The target is a STAS domain-containing protein from Bacillaceae: MAQFQTDNKHKAFIITLGGFAATEKASTFVDDLKKEVSKINVKNYSLIVDSSDLRTFKPEILPVLEKSYALYMSLGFKKILMITPKRVTPRLQLKRIAKKVNFTGEFINSLQAGLELSR

The starting binder is a 117-residue nanobody: DVQLVESGGGVVQPGGSLRLSCVASGYSVSDYLTGWYRQAPGKEREKVAHISINGRKYYADSAKGRFTISRDESKNTVYLQMNSLRPEDTAAYYCRAFDIDDFAFYWGQGTLVTVSS

Folding the sequences together gives this model.
């Protein structure tokens, strides 16, 4: 579902989210993320979350989104950058919940923009 | 079980200072995202500051330059030093932790801060 990449040239750690936000197991995602993040010194890296292909969240999954924002803020990356969903409804859902939880990341429009901001 | 207990609230005049403490039990404060939140009567709860597990700090605009979040691992405590207090800082202040492994939030019960002449 989620894919992880490290771009050492730009000092960016990239999470690519699948099209459906209703993944069954947050624990698998967290375990995989912790494993990949342990390979870098996060203080020197930006986190880029590519949510461009996300589809509409079911209401019962929205608490998972709130906790996902807390997870991103927990790790202590230099910068957190969210690539906005292409689809209108999930884009509005992401931004509404980000405001609700005082998410400290910045919304951006493309991976290239995120790589430029991560230098 | 994770528990967070806030203390250090009280009544202070404008321009004064207070130091809030959030003592954690059940887990180490270095394993959590810990934040301070406040809620004035009739208003929504808002984030004031947080400290990430690796020590990186965030401050809301209303807190920058006046408040400092810090952590003492030997006392398992997160602090909020509040300087240059204003009447609009009057609120109940809450500590919150996010546990990555539990994928869950934990709240303290709050400590009251009143800034008035």
């Amino acid at each position: 579902m989620a894919q992880f990449q490290t771009d050492n040239k730009h000092k960016a750690f990239i999470i690519t989210l699948g099209g459906f936000a209703a993944t069954e197991k947050a624990s698998t995602f967290v375990d995989d993320l912790k494993k990949e993040v342990s390979k870098i010194n996060v203080k020197n890296y930006s986190l880029i979350v590519d949510s461009s292909d996300l589809r509409t969240f079911k209401p019962e999954i929205l608490p998972v989104l709130e906790k996902s924002y807390a997870l991103y803020m927990s790790l202590g990356f230099k910068k957190i950058l969210m690539i906005t969903p292409k689809r209108v409804t999930p884009r509005l859902q992401l931004k509404r919940i980000a405001k609700k939880v005082n998410f400290t990341g910045e919304f951006i429009n493309s991976l290239q923009a995120g790589l430029e901001l991560s230098r | 079980d994770v528990q967070l207990v806030e203390s250090g609230g009280g009544v202070v005049q404008p321009g004064g200072s207070l130091r809030l403490s959030c003592v954690a039990s059940g887990y180490s404060v270095s394993d959590y995202l810990t934040g301070w939140y406040r809620q004035a009567p009739g208003k929504e709860r808002e984030k004031v500051a947080h400290i990430s597990i690796n020590g990186r700090k965030y401050y809301a605009d209303s807190a920058k330059g006046r408040f400092t979040i810090s952590r003492d691992e030997s006392k398992n405590t997160v602090y909020l030093q509040m300087n240059s207090l204003r009447p609009e800082d009057t609120a109940a202040y809450y500590c919150r932790a996010f546990d990555i492994d539990d994928f869950a939030f934990y709240w303290g019960q709050g400590t009251l801060v009143t800034v008035s002449s």

Residues are numbered sequentially along each chain, not by an antibody scheme. All structures and outcomes here are computed by prediction, and none is measured.

The binder's CDR3 lies against target helices, with Phe98, Ile100, Phe103 and Phe105 around the target's Lys67, Ala70 and Leu71. CDR2 hydrogen-bonds to target backbone at Lys43 and from Met73 to Phe77. Each candidate is compared with the reference, the best design so far.

## Candidate 1

Leu33 to Gln and Phe105 to Arg replace side chains that rest on target Met73 and Ser74, and on Glu66, Lys67 and Ala70, respectively. The pair yields a far looser predicted binder. No reliable pose emerges, perhaps because polar groups suit these packing sites poorly.

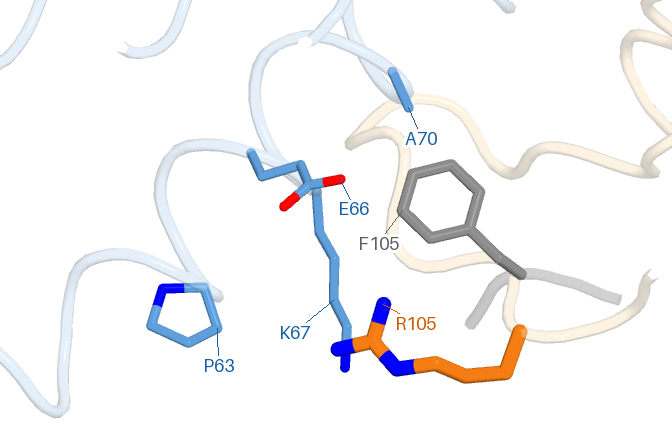
Phe105 to Arg, overlaid on the earlier pose near Glu66, Lys67 and Ala70, with the old side chain gray, the new orange and target residues blue. Here and below, any dashes link polar atoms that lie close in one sampled model; the text counts only contacts that most of the models share.

## Candidate 2

Ile53 to Leu alters a residue whose backbone hydrogen-bonds to target Ser74, and Tyr58 to Pro removes a ring lying on target Thr104. Together they loosen predicted binding. Both new residues touch the same partners, but the Ser74 bond disappears, as does binder Ser52's bond to target Met73. Proline may distort the strand supporting CDR2.

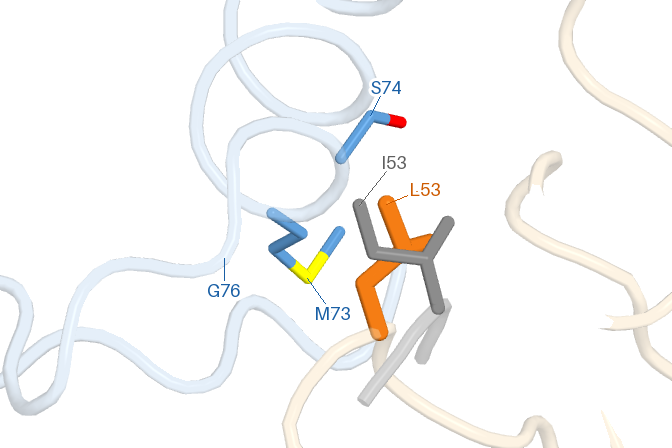
Ile53 to Leu near target Met73, Ser74 and Gly76, with the old binder overlaid on the new pose.

## Candidate 3

This candidate carries Arg56 to Trp, Phe98 to Ile, Asp101 to Asn and Phe105 to Lys. Arg56 bonds to target backbone at Lys43, Gly76 and Phe77, Asp101 pairs with target Lys34, and both phenylalanines cover Lys67 and Ala70. Predicted affinity falls sharply. The placement becomes uncertain, plausibly because polar anchors and aromatic packing go at once.

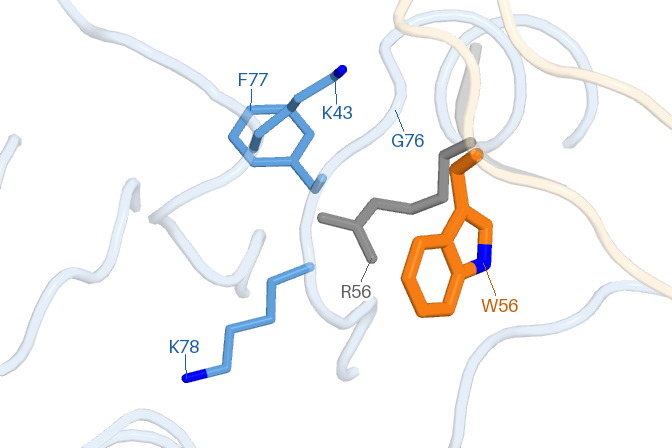
Arg56 to Trp, overlaid on the earlier pose near target Lys43, Gly76 and Phe77.

## Candidate 4

Ile53 to Phe, beside target Ser74, joins Asp101 to Thr at the Lys34 salt bridge, and Phe98 to Ile and Phe105 to Leu over Ala70. The set appears to impair predicted binding severely. With no dependable pose, one can only suspect that aliphatic side chains cover the helix less well than rings.

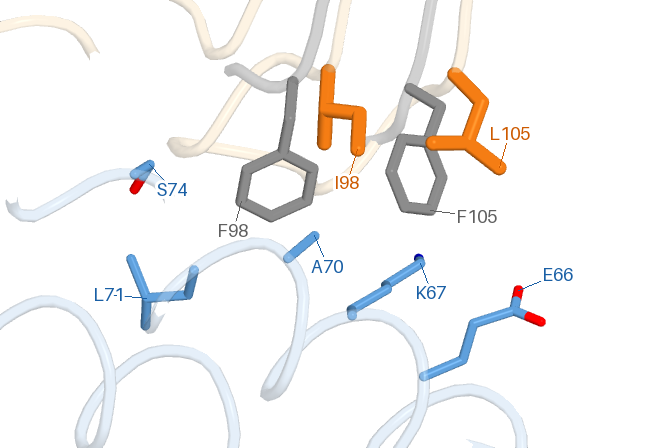
Phe98 to Ile and Phe105 to Leu beside target Lys67, Ala70 and Leu71.

## Candidate 5

Ile53 to Val and Tyr58 to Phe, at target Ser74 and Thr104, accompany Phe98 to Pro and Phe103 to Tyr. Phe98 covers target Leu71, while Phe103 nestles among Ala26, Val30, Val64, Lys67, Ser68 and Leu71. The combination is predicted to be highly detrimental. The pose is unresolved; proline may bend CDR3, and a hydroxyl may fit the largely nonpolar pocket badly.

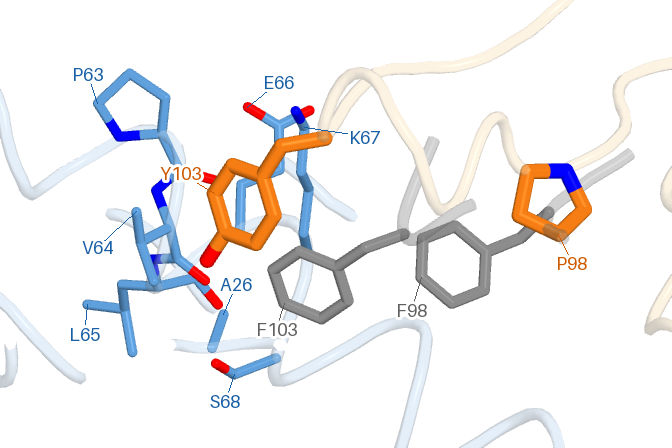
Phe103 to Tyr and Phe98 to Pro, overlaid on the earlier pose near target Ala26, Val64 and Lys67.

## Candidate 6

Phe103 to Asp and Phe105 to Val remove rings flanking target Lys67. They yield a much looser modelled binder, with no convincing pose. Burying a carboxylate near target Val30 and Val64 is probably costly, and valine offers little surface.

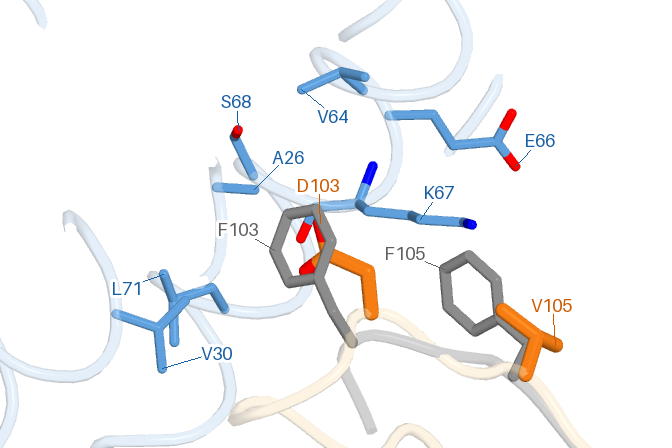
Phe103 to Asp and Phe105 to Val near target Val30, Val64 and Lys67.

## Candidate 7

Leu33 to Met and Ser52 to Pro change residues touching target Met73, Asp101 to Leu changes Lys34's partner, and Phe103 to Trp enlarges the pocket residue. Predicted binding loosens greatly. Met33 adds target Ala70, but Pro52 loses the Met73 hydrogen bond, Leu101 only packs on Lys34, and Trp103 misses Val64. Lost charge pairing and a poorer pocket fit may both contribute.

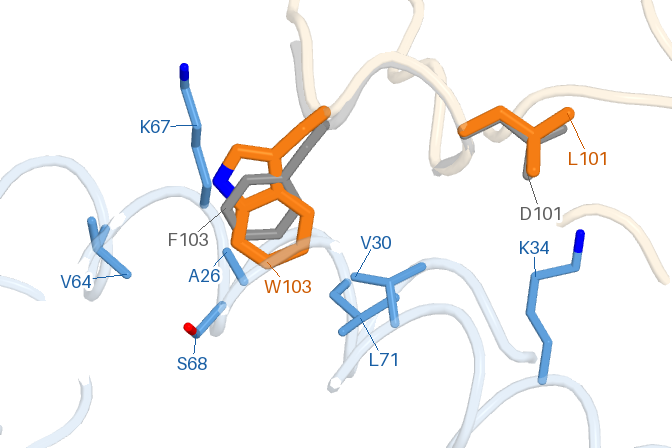
Phe103 to Trp and Asp101 to Leu near target Val30, Lys34 and Val64.

## Candidate 8

Leu33 to Val, at target Met73, comes with Phe98 to Tyr and Phe103 to Tyr, both on Leu71. Asn54 to Gly also removes a side chain bonded to target backbone at Leu75 and Gly76. Expected affinity drops steeply. No pose is trustworthy, so a flexible CDR2 and buried hydroxyls remain only possible causes.

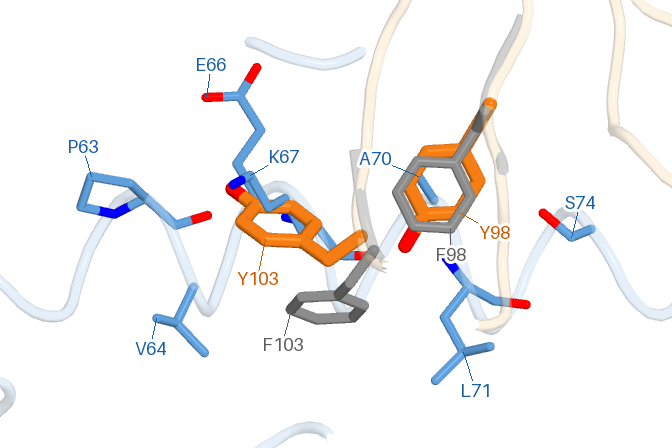
Phe103 to Tyr and Phe98 to Tyr, overlaid on the earlier pose near target Val64, Lys67 and Leu71.

## Candidate 9

Leu33 to Ile, His50 to Thr and Ser52 to Glu all alter contacts with target Met73, while Asp101 to Lys reverses the charge facing Lys34. These appear to impair modelled binding heavily. The complex has no settled arrangement; repulsion between lysines and crowding by Glu52 are plausible reasons.

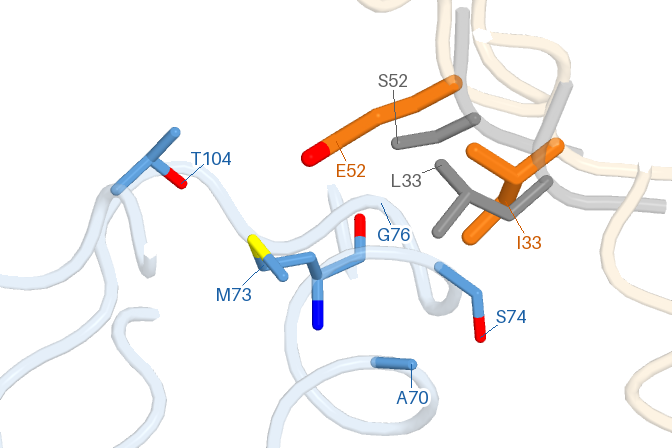
Leu33 to Ile and Ser52 to Glu near target Met73, Ser74 and Gly76.

## Candidate 10

Asn54 to Gln and Arg56 to His change the residues that grip target backbone at Lys43 and from Leu75 to Phe77. The pair is predicted to be detrimental. Gln54 holds only Gly76, and His56 merely grazes Lys78, suggesting that these hydrogen bonds depend on side-chain reach.

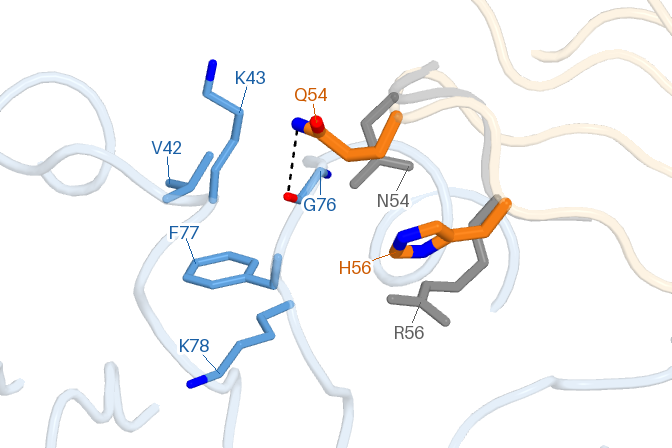
Asn54 to Gln and Arg56 to His near target Lys43, Gly76 and Lys78, with the old binder overlaid on the new pose.

## Candidate 11

Leu33 to Ile, Asn54 to Leu, Tyr58 to Phe and Phe105 to Leu alter contacts with target Met73, Gly76, Thr104 and Ala70, respectively. They yield a far looser predicted binder that lacks a credible pose. Leu54 cannot make asparagine's side-chain hydrogen bonds, which may be part of the cause.

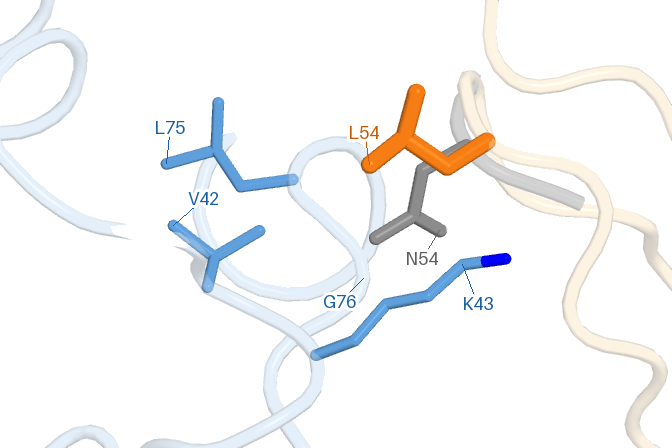
Asn54 to Leu, overlaid on the earlier pose near target Lys43, Leu75 and Gly76.

## Candidate 12

Ile53 to Val and Tyr58 to Phe recur at target Ser74 and Thr104. They come with Ile100 to Leu, on Leu71 and Ser74, and Phe103 to Leu in the pocket. Computed binding loosens. Val53, Phe58 and Leu100 keep their partners, whereas Leu103 touches only target Val30 and Lys67, so an underfilled pocket is the likeliest explanation.

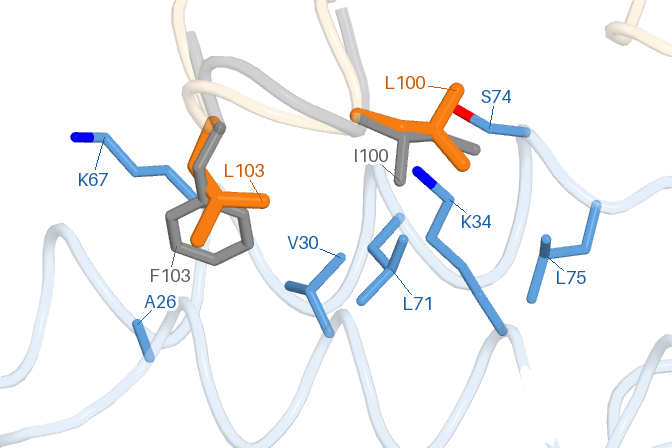
Phe103 to Leu and Ile100 to Leu near target Val30, Lys67 and Leu71.

## Candidate 13

Asp99 to Ser changes a residue with no stable target contact, and Ile100 to Met changes one lying on target Leu71 and Ser74. Predicted affinity rises, and this becomes the reference. Met100 keeps those partners and reaches Leu75, probably through its longer, flexible chain. Ser99 still makes no lasting contact but could act through loop shape or charge.

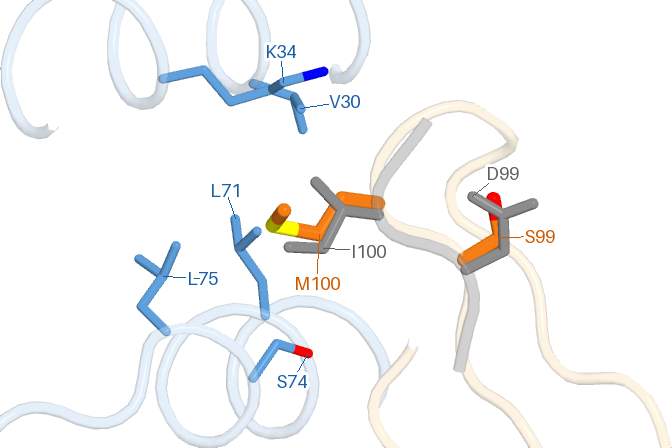
Ile100 to Met and Asp99 to Ser, with target Leu71, Ser74 and Leu75.

## Candidate 14

Ser52 to Ala removes the hydroxyl bonded to target Met73, and Asp102 to Leu changes a binder residue with no steady contact. The pair appears to have little effect on predicted binding, so the reference stays. Ala52 only brushes the target from Met73 to Gly76, and Leu102 stays clear, suggesting that the hydrogen bond is dispensable.

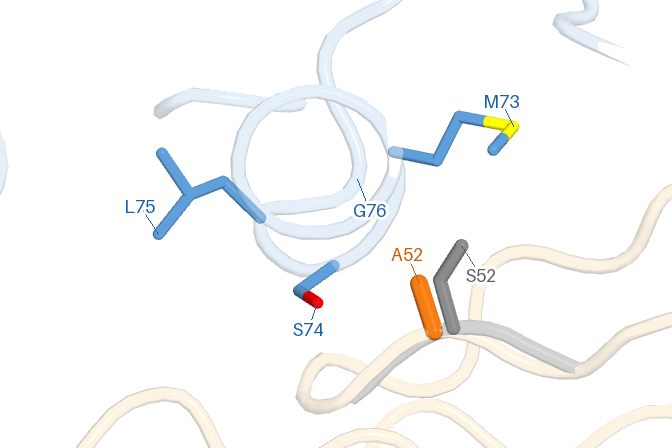
Ser52 to Ala beside target Met73, Ser74, Leu75 and Gly76.

## Candidate 15

Ser52 to Ala and Asp102 to Leu return with Tyr32 to Leu and Ala104 to Glu. Binder Tyr32 has no stable contact, and Ala104 grazes target Lys67. The set is predicted to be beneficial and becomes the reference. Glu104 forms a salt bridge with Lys67, while Leu32 stays off the target. Since the returning pair was neutral, the bridge is the likeliest cause, though Leu32 may help indirectly.

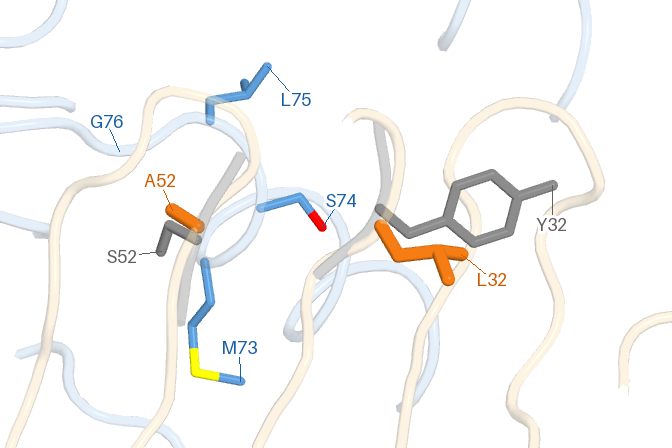
Ser52 to Ala and Tyr32 to Leu, with target Met73, Ser74 and Gly76.

## Candidate 16

Tyr58 to Trp enlarges the ring on target Thr104, and Phe105 to Tyr adds a hydroxyl to the ring over Glu66, Lys67 and Ala70. They yield a looser predicted binder, and the reference stays. Trp58 still touches Thr104 and Tyr105 bonds to Glu66's backbone, but binder Asn54 and Arg56 lose their bonds to target Lys43. The bulkier rings may displace CDR2.

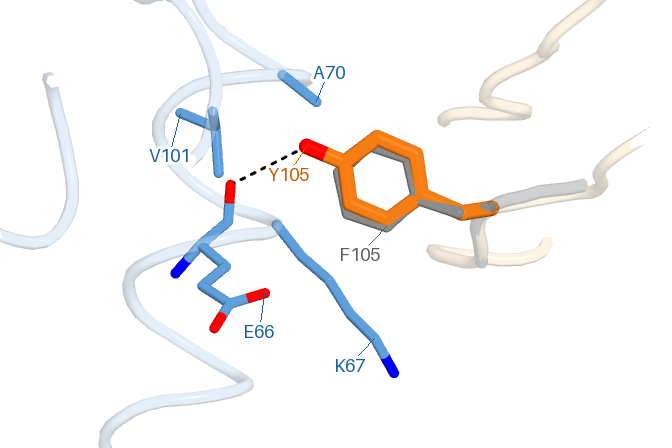
Phe105 to Tyr beside target Glu66, Lys67 and Ala70.

## The final design

Candidate 15 is best overall, with a confidently modelled interface and far better predicted binding than the start. It carries Tyr32 to Leu, Ser52 to Ala, Asp99 to Ser, Ile100 to Met, Asp102 to Leu and Ala104 to Glu.

Its sequence is: DVQLVESGGGVVQPGGSLRLSCVASGYSVSDLLTGWYRQAPGKEREKVAHIAINGRKYYADSAKGRFTISRDESKNTVYLQMNSLRPEDTAAYYCRAFSMDLFEFYWGQGTLVTVSS

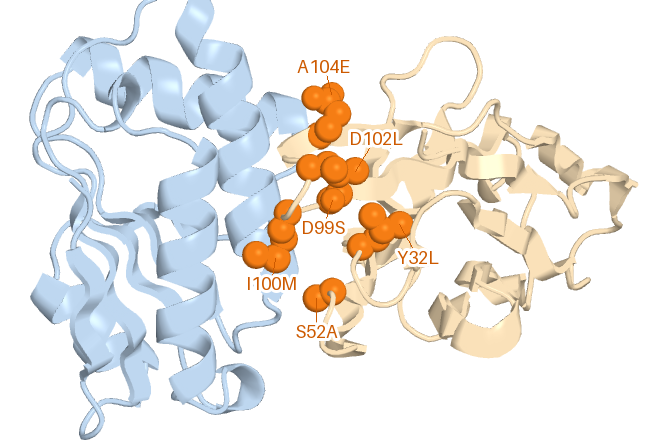
The final complex, with the target pale blue, the binder pale orange and substituted side chains as orange spheres.

## What the target favors

The predictions favor phenylalanines at binder positions 98, 103 and 105 against the target's helices, with Phe103 filling the pocket by Ala26, Val30 and Val64. They favor a long, flexible hydrophobe at 100 reaching target Leu71 and Leu75, and acids at 101 and 104 facing target Lys34 and Lys67. Binder Asn54 and Arg56 supply hydrogen bonds to the target backbone around Gly76, Leu33 covers target Met73, and position 52 tolerates alanine.

Designs fare worse when they resize or add polarity to the CDR3 rings, remove the charge at 101, replace Asn54 or Arg56, or put proline into the interface. Because substitutions always came in groups, these cautions apply more firmly to the combinations than to any single residue.